# Binding the strands of a phage tail protein

A phenylalanine on one strand of this phage tail protein is the landmark of the site, with several binder side chains gathered around its ring. Nearby, another target strand offers its backbone for pairing. The starting design is a 94-residue minibinder.

Target sequence: MSFSINRTVSVLRTTDTGIPLSPESEDISLTFKVSGLTISEAGNMAVVMVSADAGATYQFFENANIADPSVTSLEGAEKYIRTTSKYQ

Starting design: SIIFIFAEDDNVIVRIYRKDGVYIILFMNKLPSGRTQAAYQFFKDDKFVDGGDFILPPNIDIDDDSLKELVKLLKKKFGFDVEPADFIKPGELN

Computed backbone of the complex, before any changes:
Amino acid sequence: MSFSINRTVSVLRTTDTGIPLSPESEDISLTFKVSGLTISEAGNMAVVMVSADAGATYQFFENANIADPSVTSLEGAEKYIRTTSKYQ
Amino acid sequence: SIIFIFAEDDNVIVRIYRKDGVYIILFMNKLPSGRTQAAYQFFKDDKFVDGGDFILPPNIDIDDDSLKELVKLLKKKFGFDVEPADFIKPGELN
Repeated sequence: MSFSINRTVSVLRTTDTGIPLSPESEDISLTFKVSGLTISEAGNMAVVMVSADAGATYQFFENANIADPSVTSLEGAEKYIRTTSKYQ
Repeated sequence: SIIFIFAEDDNVIVRIYRKDGVYIILFMNKLPSGRTQAAYQFFKDDKFVDGGDFILPPNIDIDDDSLKELVKLLKKKFGFDVEPADFIKPGELN
């Protein structure tokens, strides 16, 4: 289960000899998924992974707090995270 | 008590340490560079203590060698002495 958002990022560029060029902005599609959910009395926490290559590879993005204690599934955690401001 | 739910994902390997009120959860994947990344969550006495990731040296695959390296990194960062053999797979929690 995953969801995607579009982001404008700053791309740092250099020549092949290492001379810095002006940064450019680029629009990219980021795909997120929840790879784990920890449920405890102290709160629930999701491991969020991100892909910049349409899900071909993923890397760690964050350990996200899930403030809603009724969220007890990977699908539910994904839906919760998708609604938060960081992922808008 | 703490409940763990993990995705079935061929690209992410999970390992769990559970002893003496300490839980360490590792999520390991390959970066585009080919290097292994290991994300961690550290809990003590049912409280989240810290989380983050390590990027392992080149040519260390996701296997027992990655756990040997991660144990060294965990000791360096947090002062914990854990053994690679103390980490189990998700299906071994019972």

All structures and outcomes here are computational predictions, with no experimental measurements behind them.

At the start, the binder's first strand pairs with target Ser35, Leu37 and Ile39. Its third, fourth and fifth strands cover target Met45, Val47, Met49 and the landmark Phe60. Each trial is compared with the parent sequence, meaning the best design so far, and edits always refer to the binder.

## The face of the sheet

The first trial is G52F, in the binder's fifth strand, where Gly52 only grazes target Phe60 and Asn63. The modelled interface deteriorates. The new ring makes little contact beyond brushing Asn63, while binder Asn29 shifts its hydrogen bond from the backbone of target Tyr58 to that of Phe60. The added bulk probably disturbs the fit without finding a pocket.

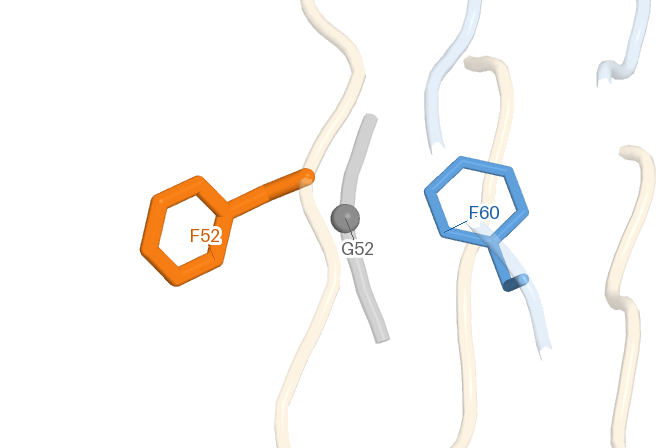
G52F near target Phe60, with the old side chain gray, the new one orange and target residues blue. Throughout, dashed lines are the polar contacts of just the one model drawn; the discussion ignores those that don't recur across predictions.

Next come F27K and T36L together. Binder Phe27, in the third strand, lies across target Ser35, Gly36 and Val47, whereas Thr36 has no consistent contact. This variant is expected to be a much weaker binder. It cannot be placed reliably on the target, so its contacts are unknown. Putting a charge on an uncharged patch is a plausible cause, though T36L may contribute.

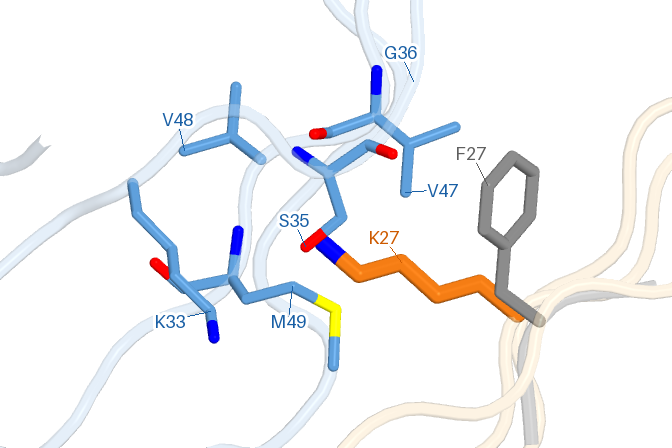
F27K, laid onto the earlier design's pose, with target Ser35, Gly36, Val47 and Met49.

F43Y adds a hydroxyl to binder Phe43, a fourth-strand residue resting against target Thr38. The edit is predicted to stabilize the complex and joins the parent sequence. Tyr43 keeps the same contact and shows no new hydrogen bond, so the contacts do not explain the gain. A polar tip may simply suit the surroundings of a threonine.

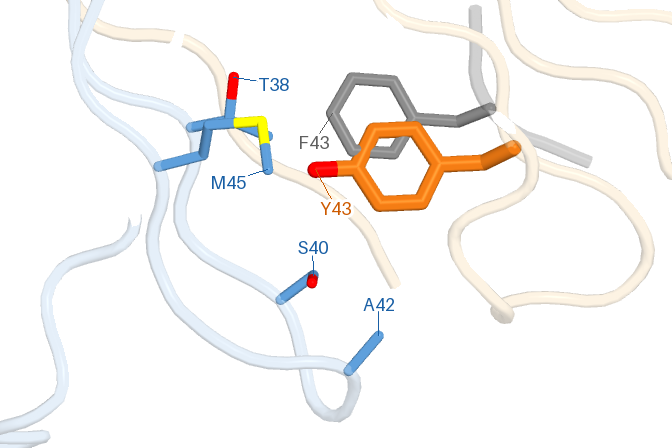
F43Y with target Thr38, Ser40, Ala42 and Met45.

## The paired strand and the rim

I5N and A39K share a trial. Binder Ile5 pairs with the backbone of target Leu37 and touches Leu74 in a helix, while binder Ala39 sits against Phe60. The modelled interaction gets far weaker. Asn5 keeps those contacts and adds a hydrogen bond to the backbone of target Thr72, and Lys39 still meets Phe60. However, binder Ile2, Phe4 and Phe27 each lose packing. Polar groups in these greasy surroundings may be costly, but the two effects cannot be separated.

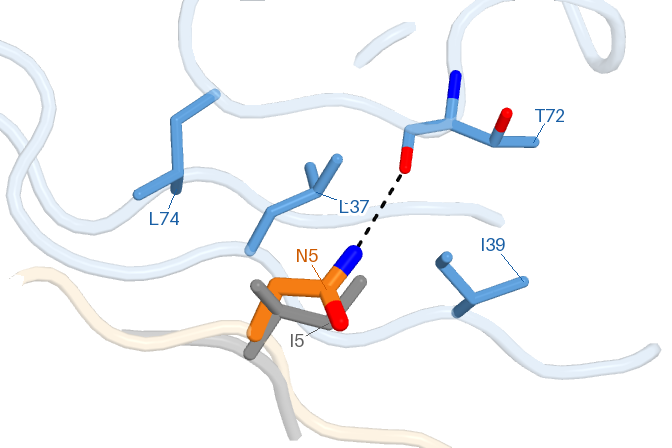
I5N with target Leu37, Ile39, Thr72 and Leu74.

K47E reverses the charge of binder Lys47, which just brushes target Ala42 from the fifth strand. The modelled interface is essentially unchanged, and the edit is not kept. Glu47 is equally peripheral, which probably explains why its charge matters so little.

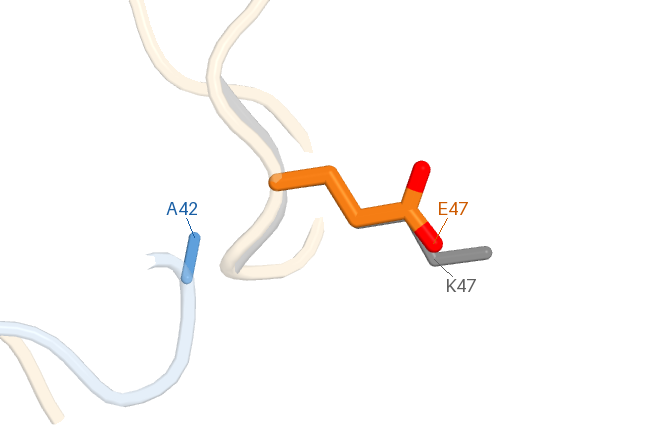
K47E beside target Ala42.

In the current parent sequence, binder Phe4 spreads over target Gly36, Leu37, Thr38 and Val47. Replacing it through F4M is expected to hurt. Met4 only skims Leu37 and Thr38, and binder Ile25 loses its own contact with Thr38. A flexible, narrow chain seems a poor substitute for a flat ring over this shallow surface.

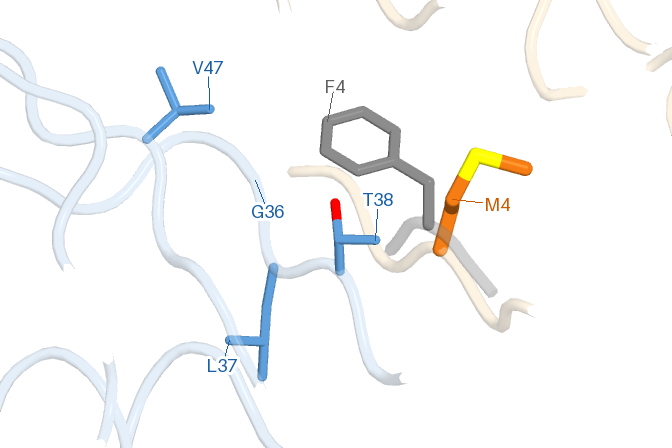
F4M with target Gly36, Leu37, Thr38 and Val47.

## The methionines and their neighbours

The next trial combines N29H and F48Y, at binder positions that touch target Met49 and Met45 respectively. The modelled interface improves, and both edits are carried forward. Each new side chain keeps its methionine partner, and rings generally sit well against methionine, though neither edit can be credited alone.

The first strand also settles differently. Binder Ser1 now forms a backbone hydrogen bond with target Glu41, and Phe4 forms one with Ile39 while leaving Gly36 and Leu37. Binder Ile2 moves from target Ser40 to Thr38. This revised pairing may account for part of the gain.

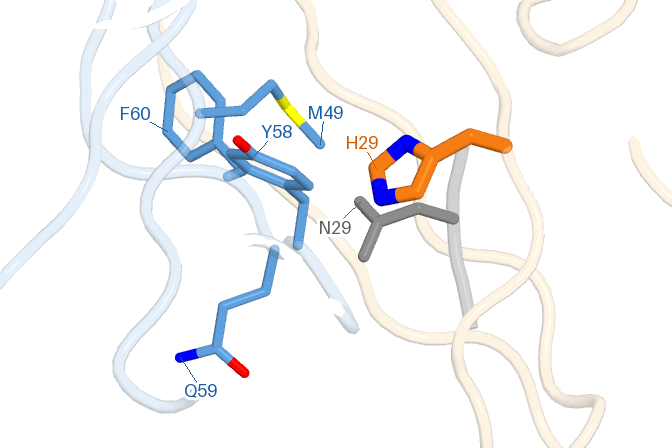
N29H with target Met49, Tyr58, Gln59 and Phe60.

G52Y returns to binder Gly52, still in faint contact with target Phe60 and Asn63. It is predicted to destabilize the complex severely. Tyr52 hardly reaches Asn63, and the new backbone bonds of binder Ser1 and Phe4 disappear. Taken with G52F, this suggests that the position has no room for an aromatic ring.

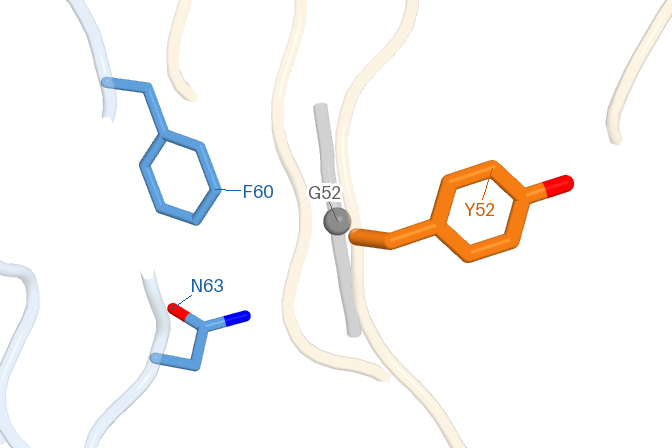
G52Y with target Phe60 and Asn63.

I2Y and G51N alter binder Ile2, which leans on target Thr38 near the start of the chain, and Gly51, which grazes Asn63. A weaker binder is expected. Tyr2 lies against Ser40, and Asn51 contacts Met45 and hydrogen-bonds to Asn63, but the backbone bonds of binder Ser1 and Phe4 are lost. The local gains apparently fail to offset the altered pairing, whichever edit causes it.

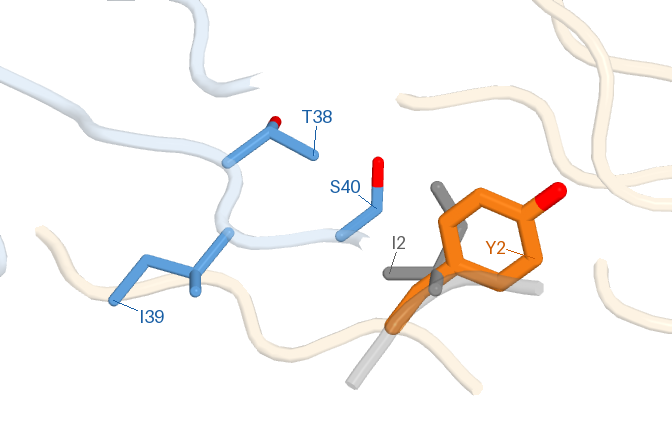
I2Y with target Thr38, Ile39 and Ser40.

## Along the Leu37 strand and across the sheet

F6K changes binder Phe6, which now pairs with the backbone of target Leu37 and touches Leu37, Ile39 and Leu74. The modelled interaction stays about as strong, and the parent sequence stands. Lys6 retains the backbone bond and the Leu74 contact, and adds a hydrogen bond to the backbone of Thr72. Its long carbon chain and polar tip may together compensate for the missing ring.

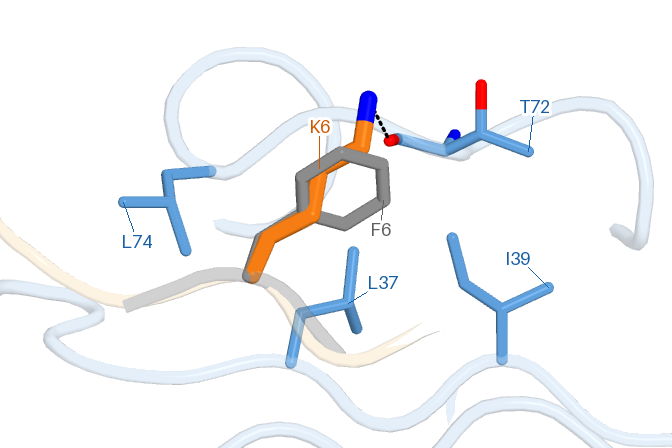
F6K with target Leu37, Ile39, Thr72 and Leu74.

Binder Ala39 and Asp53 both border target Phe60, and the following trial gives them A39P and D53E. The pair is expected neither to help nor to hurt, and is not adopted. Both new residues still touch Phe60, with Pro39 also reaching Val47. Keeping one position compact and nonpolar and the other acidic probably preserves the fit.

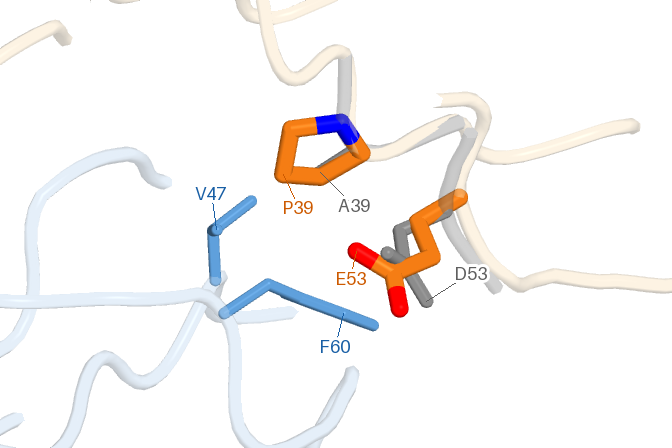
A39P and D53E with target Val47 and Phe60.

F27W enlarges the binder ring that covers target Gly36 and Val47. The modelled interaction gets weaker. Trp27 reaches Ser35, Val47 and Met49 but leaves Gly36, and binder Ser1 and Phe4 lose their backbone bonds. Phenylalanine appears well sized for the flat spot over the target's glycine, where a larger ring may displace the neighbouring strand.

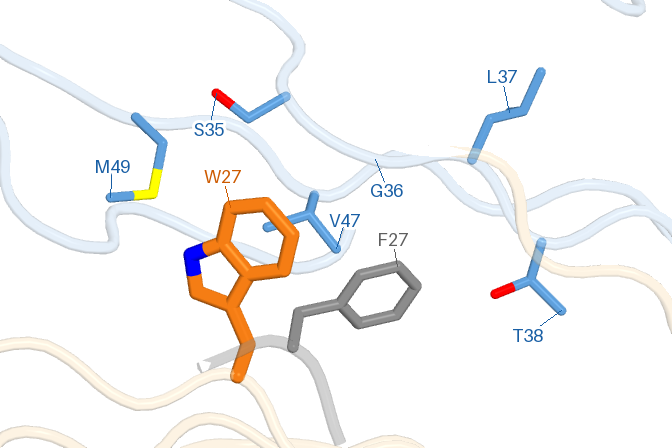
F27W with target Ser35, Gly36, Val47 and Met49.

F6L comes paired with E8D. Binder Phe6 meets target Leu37, Ile39 and Leu74, while Glu8 lies against Lys33 and Ser35, forming a salt bridge with the former and a backbone bond with the latter. Predicted stability hardly changes, so neither edit is kept. Leu6 touches Leu37, Ser73 and Leu74, and Asp8 loses some packing. Both backbone bonds and the salt bridge survive, which likely explains the tolerance.

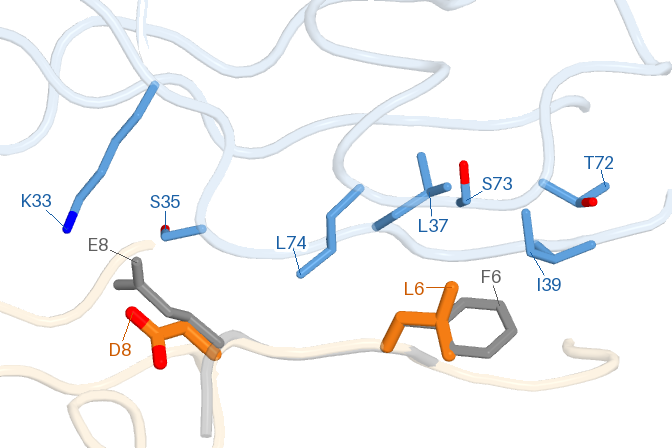
F6L and E8D with target Lys33, Ser35, Leu37 and Leu74.

## The Phe60 patch and Ile39

L31V and Q37L are tried together. Binder Leu31 rests on target Gln59, while Gln37 lies against Phe60 and hydrogen-bonds to its backbone. The modelled interface deteriorates sharply. Val31 only brushes Tyr58, and the binder's new Leu37 contacts Gln59 in place of Phe60. The first strand also slips toward its earlier pairing. Leucine cannot supply glutamine's side-chain hydrogen bond and valine has less reach than leucine, so either edit could be responsible.

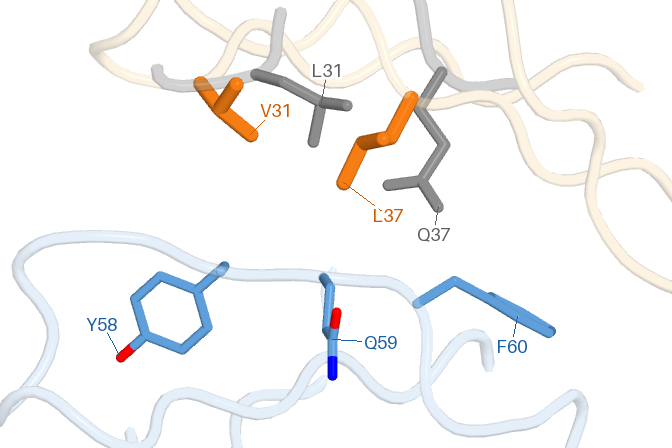
Q37L and L31V with target Tyr58, Gln59 and Phe60.

I3S replaces binder Ile3, whose contact with the target is a backbone bond to Ile39. The edit is expected to hurt. Ser3 keeps that bond, yet those of binder Ser1 and Phe4 are lost. Isoleucine favors strand geometry more than serine does, so it may help hold this segment in position.

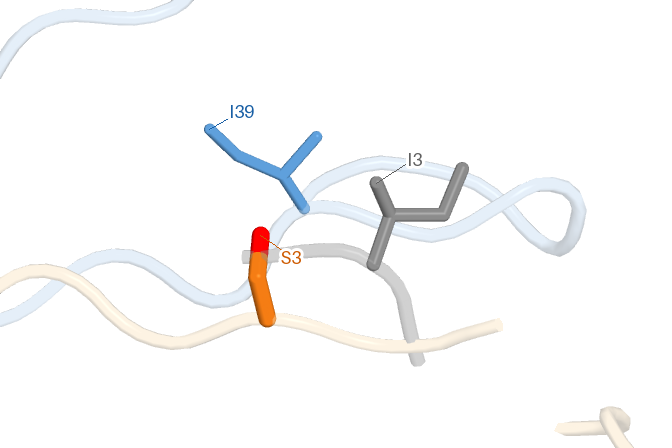
I3S beside target Ile39.

I3R revisits that backbone partner of target Ile39, together with H29F at the binder histidine touching Met49. The combination is predicted to destabilize the complex. Arg3 keeps the backbone bond and adds packing against Ile39, while Phe29 spans Met49, Gln59 and Phe60. Even so, the first strand slips toward its earlier pairing. The loss of Ile3 may again matter, although H29F is not tested alone.

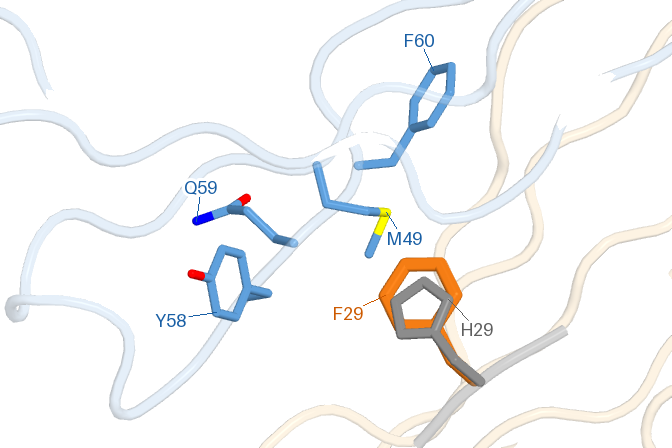
H29F with target Met49, Tyr58, Gln59 and Phe60.

## What the target wants

The best design overall carries F43Y, N29H and F48Y. It is expected to be a much stronger binder than the starting design, and its interface is modelled with confidence.

Final design: SIIFIFAEDDNVIVRIYRKDGVYIILFMHKLPSGRTQAAYQFYKDDKYVDGGDFILPPNIDIDDDSLKELVKLLKKKFGFDVEPADFIKPGELN

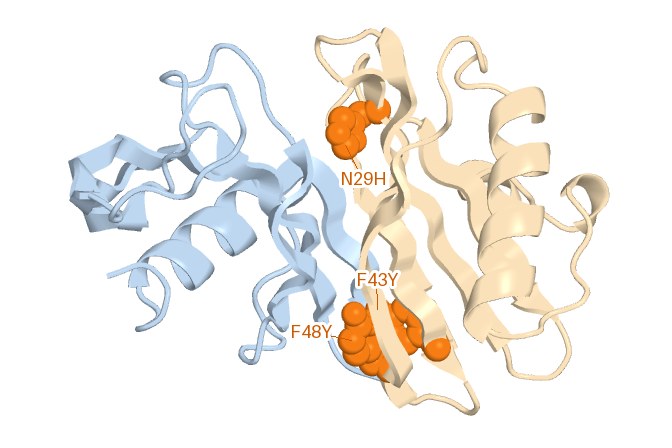
The final complex, with the target pale blue, the binder pale orange and side chains that differ from the start as orange spheres.

The predictions favor a binder strand paired along target Ser35, Leu37, Ile39 and Glu41, with isoleucine at binder position 3 and phenylalanine at 4. An acidic residue at position 8 meets target Lys33. Position 6 accepts phenylalanine, leucine or lysine near target Leu74, and position 47 accepts either charge.

Across the sheet, they favor binder Phe27 over target Gly36 and Val47, Tyr43 at Thr38, and the combination of His29 and Tyr48 against the methionines. Near target Phe60, the favored arrangement keeps binder Leu31, a hydrogen-bonding Gln37 and a compact residue at 39. Binder Gln41, never edited, hydrogen-bonds to target Thr38 and Asn63.

The models argue against aromatic bulk at binder position 52 and tryptophan at 27. Lysine at 27 or 39 and asparagine at 5 are also suspect, though each is tested only alongside another edit. Extra local contacts are not enough to justify an edit, since several variants that gain them also lose first-strand backbone bonds and are predicted to bind more weakly.